Side-chain preferences of a minibinder against 6-carboxy-5,6,7,8-tetrahydropterin synthase

A single cysteine lay within the site examined on 6-carboxy-5,6,7,8-tetrahydropterin synthase, a surface that also offered an exposed strand and a helical patch of methionine, leucine and alanine. Variants of a 91-residue minibinder were compared against this target. All structures were modelled, and each verdict on whether binding rose, fell or held was computed rather than measured.

Target sequence: MHSITKTIDFCYGHRLLNYDGQCKHLHGHNGRIEIHVESNSLDEKGMVIDFTVIKETVKTWIDSNMDHRMILSKDDPLIPMLKDAGQPIYVMDSNPTAENIAKLVFNQVKSQGIDVKEIRLWETPTSYSSYSDIN

Starting binder sequence: QPLPSVNEDDLIVLLIQLFFRQQEKMRQKYENGEDNDPNAIKYGESREERFYEIVNGVPVAVRIIETQDSAVITVRGQGLSLTLPIDYFYR

Predicted starting complex, target first:
Amino acid sequence: MHSITKTIDFCYGHRLLNYDGQCKHLHGHNGRIEIHVESNSLDEKGMVIDFTVIKETVKTWIDSNMDHRMILSKDDPLIPMLKDAGQPIYVMDSNPTAENIAKLVFNQVKSQGIDVKEIRLWETPTSYSSYSDIN
Amino acid sequence: QPLPSVNEDDLIVLLIQLFFRQQEKMRQKYENGEDNDPNAIKYGESREERFYEIVNGVPVAVRIIETQDSAVITVRGQGLSLTLPIDYFYR
Repeated sequence: MHSITKTIDFCYGHRLLNYDGQCKHLHGHNGRIEIHVESNSLDEKGMVIDFTVIKETVKTWIDSNMDHRMILSKDDPLIPMLKDAGQPIYVMDSNPTAENIAKLVFNQVKSQGIDVKEIRLWETPTSYSSYSDIN
Repeated sequence: QPLPSVNEDDLIVLLIQLFFRQQEKMRQKYENGEDNDPNAIKYGESREERFYEIVNGVPVAVRIIETQDSAVITVRGQGLSLTLPIDYFYR
């Protein structure tokens, strides 16, 4: 079993709806995404996957869609006002917890043809949330 | 025309703009290789910046407190005060 990890940094803000903790208020992170890929075999160049593939697909998507944005639930009442004010947002179907953001990124990476094993999102240097496929 | 005013939504928009401006400032500093910068914030230190932004013709006080791994942005105007904390900067 061989494995590699690629990290991608981005900044975002968010808040959680229907939550009694401090995360109910807008706050920001300099987030780090870990992209874990595994294989029992290596390609002709001796790699699990070329890191440039991940950079050209996943980092490009993150830079275009999530970096420098407020990540908000579709039910967040701030959305109309922020759109009218021309603020860049990213709207999710679910509460933008670290867990749900990691799942969102996992599904995006899969859709780009990368057989990702696990996504970790670090919102702080001491904690991460992880999403991985069952199978 | 109504008198110039600032409401909570205006302050939220300003906070968001200041947050991303602060993050971009730190990203550019890292990319420029400022390892020997004498103005770098040291462990256990904090740095405070205060200024005003004009929002809808109204001056809004801004306060940014920065450490090595965090920042707190506060905006205050017309009896309202909002704060946006930033928990960490990766470099």

In the starting design, which served as the first lead, the binder's first helix ran from target M81, across M70, to C11 and D67. Its fourth strand formed backbone hydrogen bonds with target G28 and led into a short terminal loop.

Introduced into that loop, F to V at position 89 improved the predicted affinity. The phenylalanine had only grazed target N30, whereas the valine paired with its backbone and packed against target N30, G31, W122, E123 and T124. Binder Y88 also reached N30. The smaller aliphatic side chain probably let the loop settle along the target strand, and this variant became the current lead.

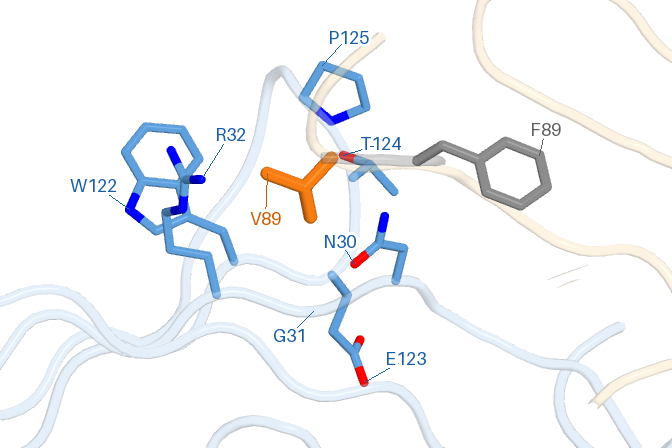
F to V at position 89 near target N30, W122 and T124, with the old binder laid onto the new pose, the old side chain gray, the new one orange and target residues blue. Here and below, any dashes link polar atoms that lie close in one sampled model; only those that persist from model to model count as bonds in the text.

The modelled interaction suffered greatly with V to F at position 13, in the first helix. Valine had touched target M81, A85 and Q87, but phenylalanine kept only A85. Although neighbouring binder residues gained contacts, the ring appeared too bulky for this spot.

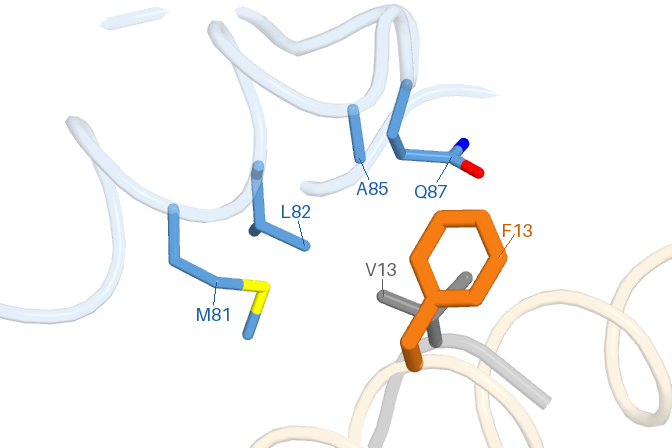
V to F at position 13, with target M81, A85 and Q87.

The prediction placed V to L at position 89 level with the current lead. Leucine exchanged target W122 and E123 for R32 and P125 and lost the backbone hydrogen bond to N30, suggesting that this bond alone did not explain valine's advantage over phenylalanine. Valine was retained.

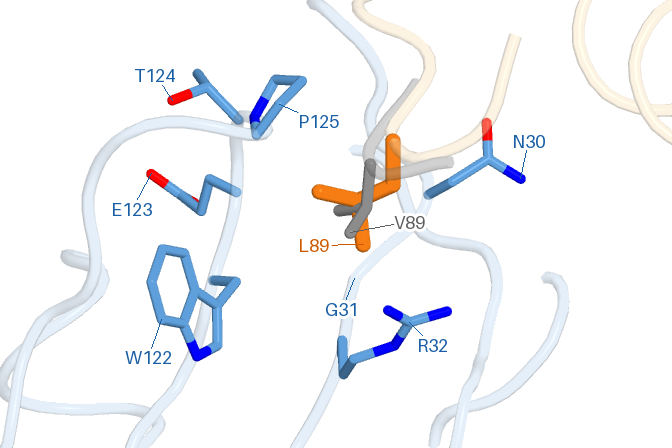
V to L at position 89, with target N30, R32, W122 and P125.

Early in the first helix, D to S at position 9 compromised the expected affinity. Both residues touched target M81, but binder V13 lost its contact with target A85, perhaps through a shift of the helix.

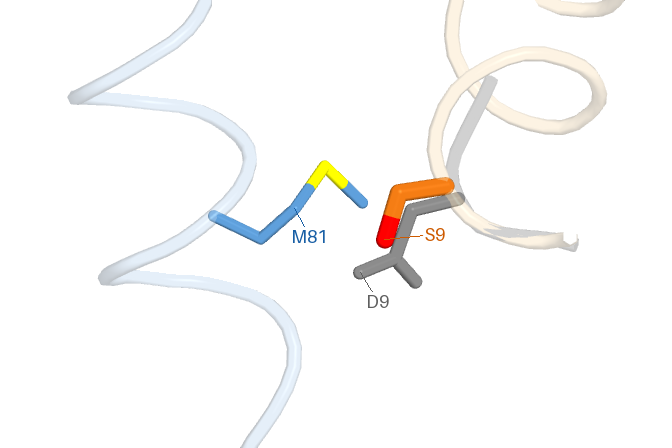
D to S at position 9, beside target M81.

The computed interaction was essentially unaffected by Q to S at position 17. Glutamine had scarcely reached target Q87 from the helix, while serine formed a hydrogen bond to it, and binder V13 and I16 engaged it too. These additions brought no clear advantage, and the replacement was not kept.

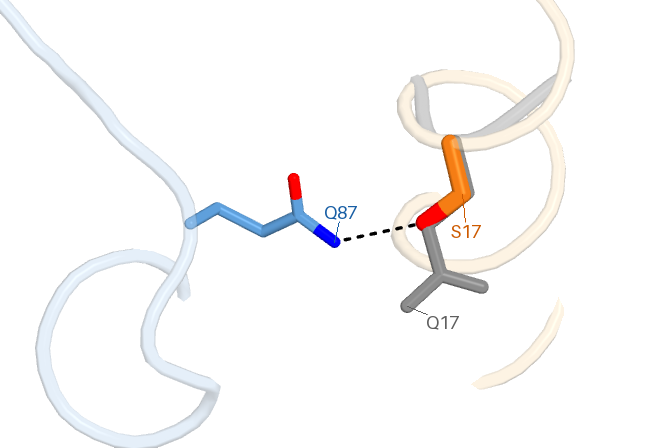
Q to S at position 17, beside target Q87.

Modelling ranked I to L at position 16 below the current lead. Both isomers rested against target M70 and L82, so the contacts did not explain the loss, although isoleucine's shape may have fitted this nonpolar patch more closely.

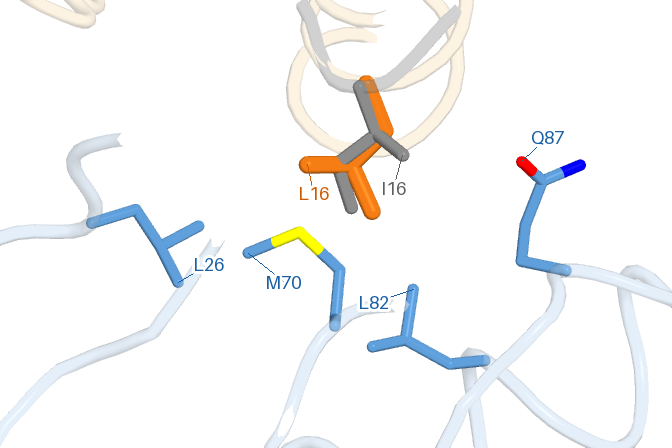
I to L at position 16, with target M70 and L82.

One helical turn earlier, I to Y at position 12 lowered the predicted affinity. Tyrosine kept isoleucine's contact with target M81 and added L26 and L78. The wider reach did not help, possibly because a rigid ring fitted poorly among these side chains.

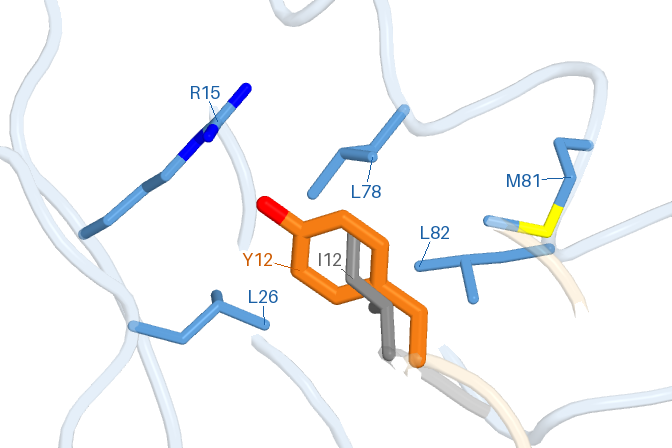
I to Y at position 12, with target L26, L78 and M81.

The interaction was predicted to suffer severely with I to H at position 16. The variant could not be placed reliably on the target, leaving no new contacts to interpret. A polar ring was presumably a poor substitute for isoleucine against target M70 and L82.

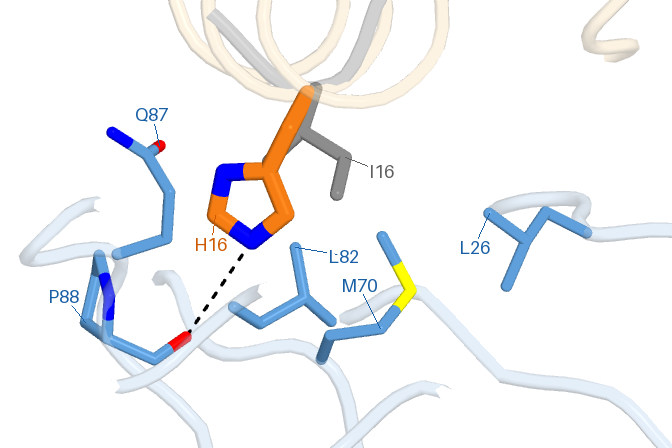
I to H at position 16, with target L26, M70 and L82.

The calculation put D to L at position 9 beneath the current lead. Leucine still met target M81, but binder I12 lost that residue and binder V13 lost target A85. Since serine had also fared worse, aspartate may have contributed through its charge, which generally suits the start of a helix.

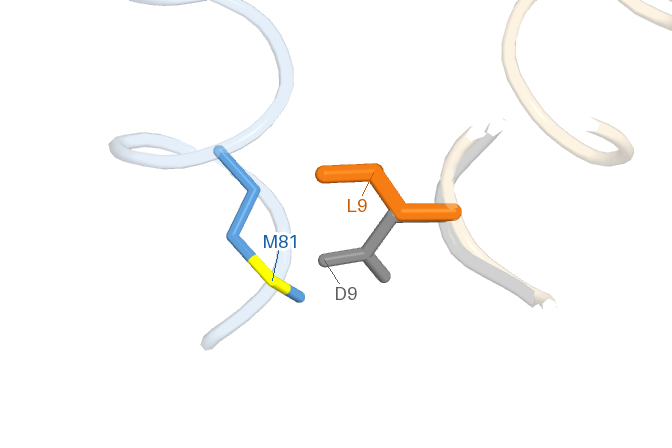
D to L at position 9, beside target M81.

Placed in the first helix, F to H at position 20 roughly conserved the computed affinity. Histidine kept target H68 and R69 but gave up C11 and M70, and binder V89 lost its backbone bond to target N30. A smaller, more polar ring seemed tolerable here, though phenylalanine stayed.

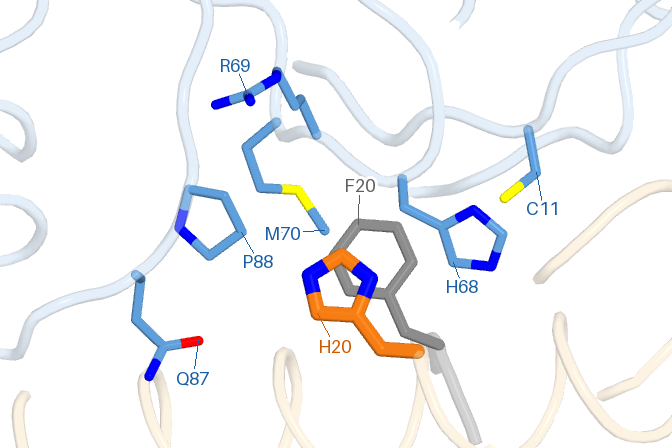
F to H at position 20, with target C11, H68, R69 and M70.

The modelled interaction changed little with Q to F at position 23, further along the helix. Glutamine had touched only target C11, and the ring added N30 and H68. The extra packing gave no evident benefit, so glutamine remained.

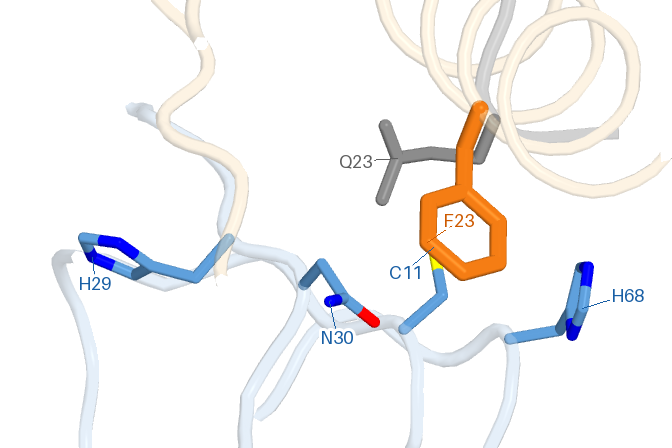
Q to F at position 23, with target C11, N30 and H68.

The prediction left I to F at position 12 far below the current lead. Phenylalanine reached target L26 as well as M81, while binder L84 lost target H27. Together with the tyrosine variant, this suggested that aromatic bulk here disturbed the surrounding fit.

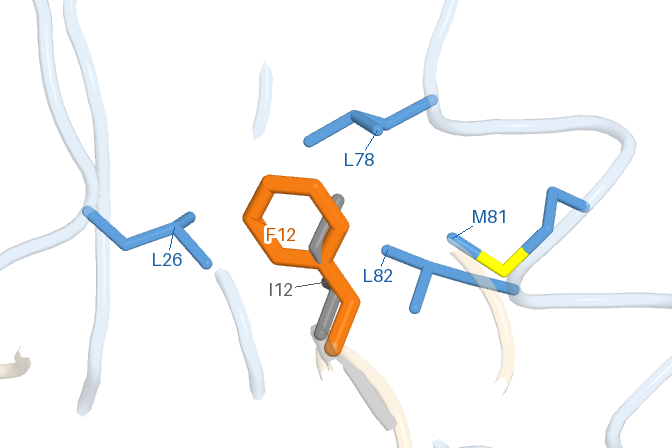
I to F at position 12, with target L26 and M81.

Introduced midway along the helix, F to M at position 19 greatly improved the predicted affinity. Phenylalanine had contacted target Y12, G13, G28 and M70, whereas methionine touched only G13. However, binder Q23 gained hydrogen bonds to the backbone of target Y12 and, through its own backbone, to target N30, while binder F20 traded target C11 for P88. The slimmer, flexible side chain may have allowed the helix to seat better. This variant became the current lead.

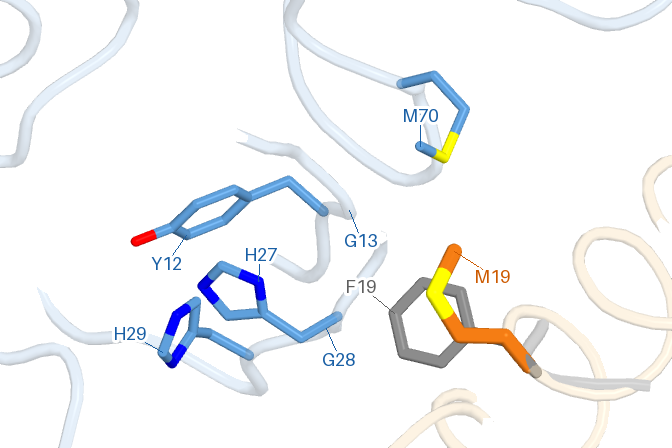
F to M at position 19, with target Y12, G13, G28 and M70.

The computed interaction deteriorated sharply with I to K at position 16. Lysine kept target M70 and formed a hydrogen bond to Q87, but lost L82, and binder V13 and F20 both lost packing. The likely cost was a charge brought against a nonpolar patch.

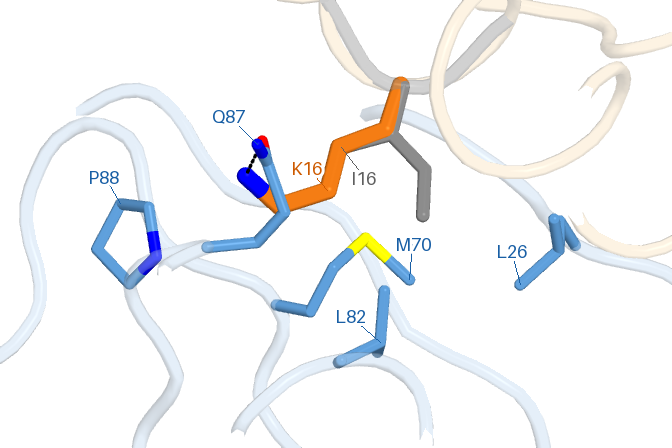
I to K at position 16, with target M70, L82 and Q87.

Modelling set Y to W at position 88, in the fourth strand, about level with the current lead. Either ring lay against target N30. Binder Y90 gained a hydrogen bond to that residue without clear benefit, and the replacement was not carried forward.

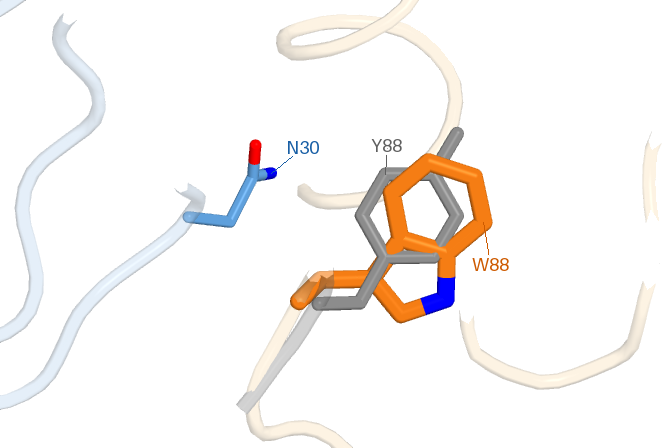
Y to W at position 88, beside target N30.

In the terminal loop, Y to H at position 90 left the expected affinity much as it was. Tyrosine had rested against target D9 and N30, while histidine only brushed R32, implying that this side chain contributed little in the current lead. Tyrosine was kept.

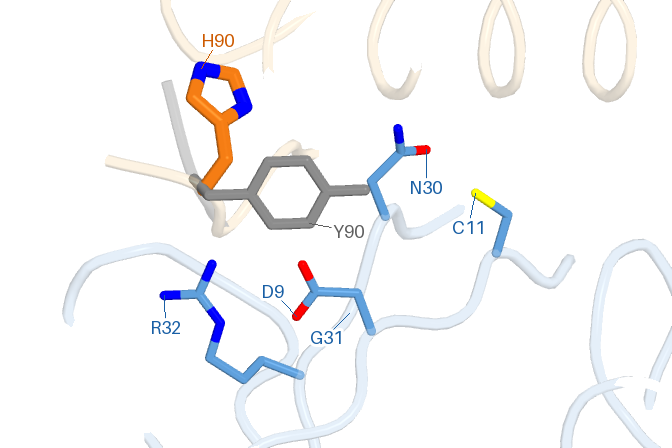
Y to H at position 90, with target D9, N30 and R32.

The predicted interaction benefited from D to L at position 35. Neither residue made a lasting contact with the target from this binder loop, although the backbone of binder F20 gained a hydrogen bond to target H68, and binder Y90 gained one to target N30. The effect was presumably indirect, and the contacts did not establish its cause. The replacement was kept.

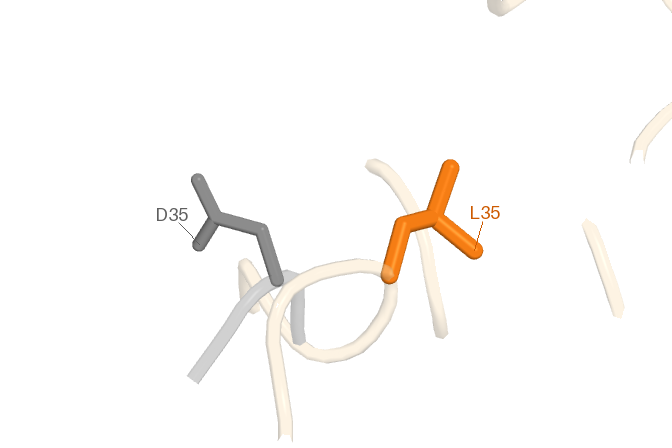
D to L at position 35, with no target residue near enough to be drawn.

The best design overall combined V89, M19 and L35. It was predicted to bind far better than the starting design, and its interface was modelled with confidence.

Final binder sequence: QPLPSVNEDDLIVLLIQLMFRQQEKMRQKYENGELNDPNAIKYGESREERFYEIVNGVPVAVRIIETQDSAVITVRGQGLSLTLPIDYVYR

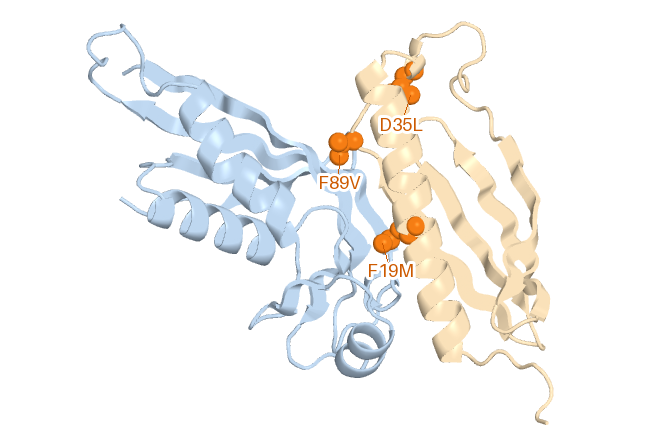
The final complex, with the target pale blue, the binder pale orange and the side chains that differ from the start shown as orange spheres.

Taken together, the predictions favored a helix with compact aliphatic side chains, binder I12, V13 and I16, against the target's L26, M70, M81, L82 and A85. They disfavored aromatic rings at positions 12 and 13, every tested departure from isoleucine at 16, especially polar or charged ones, and serine or leucine in place of aspartate at 9. Methionine was preferred to phenylalanine at position 19, opposite target G13. Further along, binder F20 lay against target H68 and R69, binder Q23 supplied hydrogen bonds, and binder R27 formed a salt bridge with target D67, although positions 20 and 23 each tolerated a replacement and 27 was not varied.

On the other side of the site, the favored design paired the backbone of binder P85, D87 and V89 with target G28 and N30. Position 89 was better served by valine or leucine than by phenylalanine, while 88 and 90 accepted other rings. Away from the interface, leucine was preferred to aspartate at position 35. Across the site, the predictions rewarded side chains that fitted their surroundings more than bulk that merely added contacts.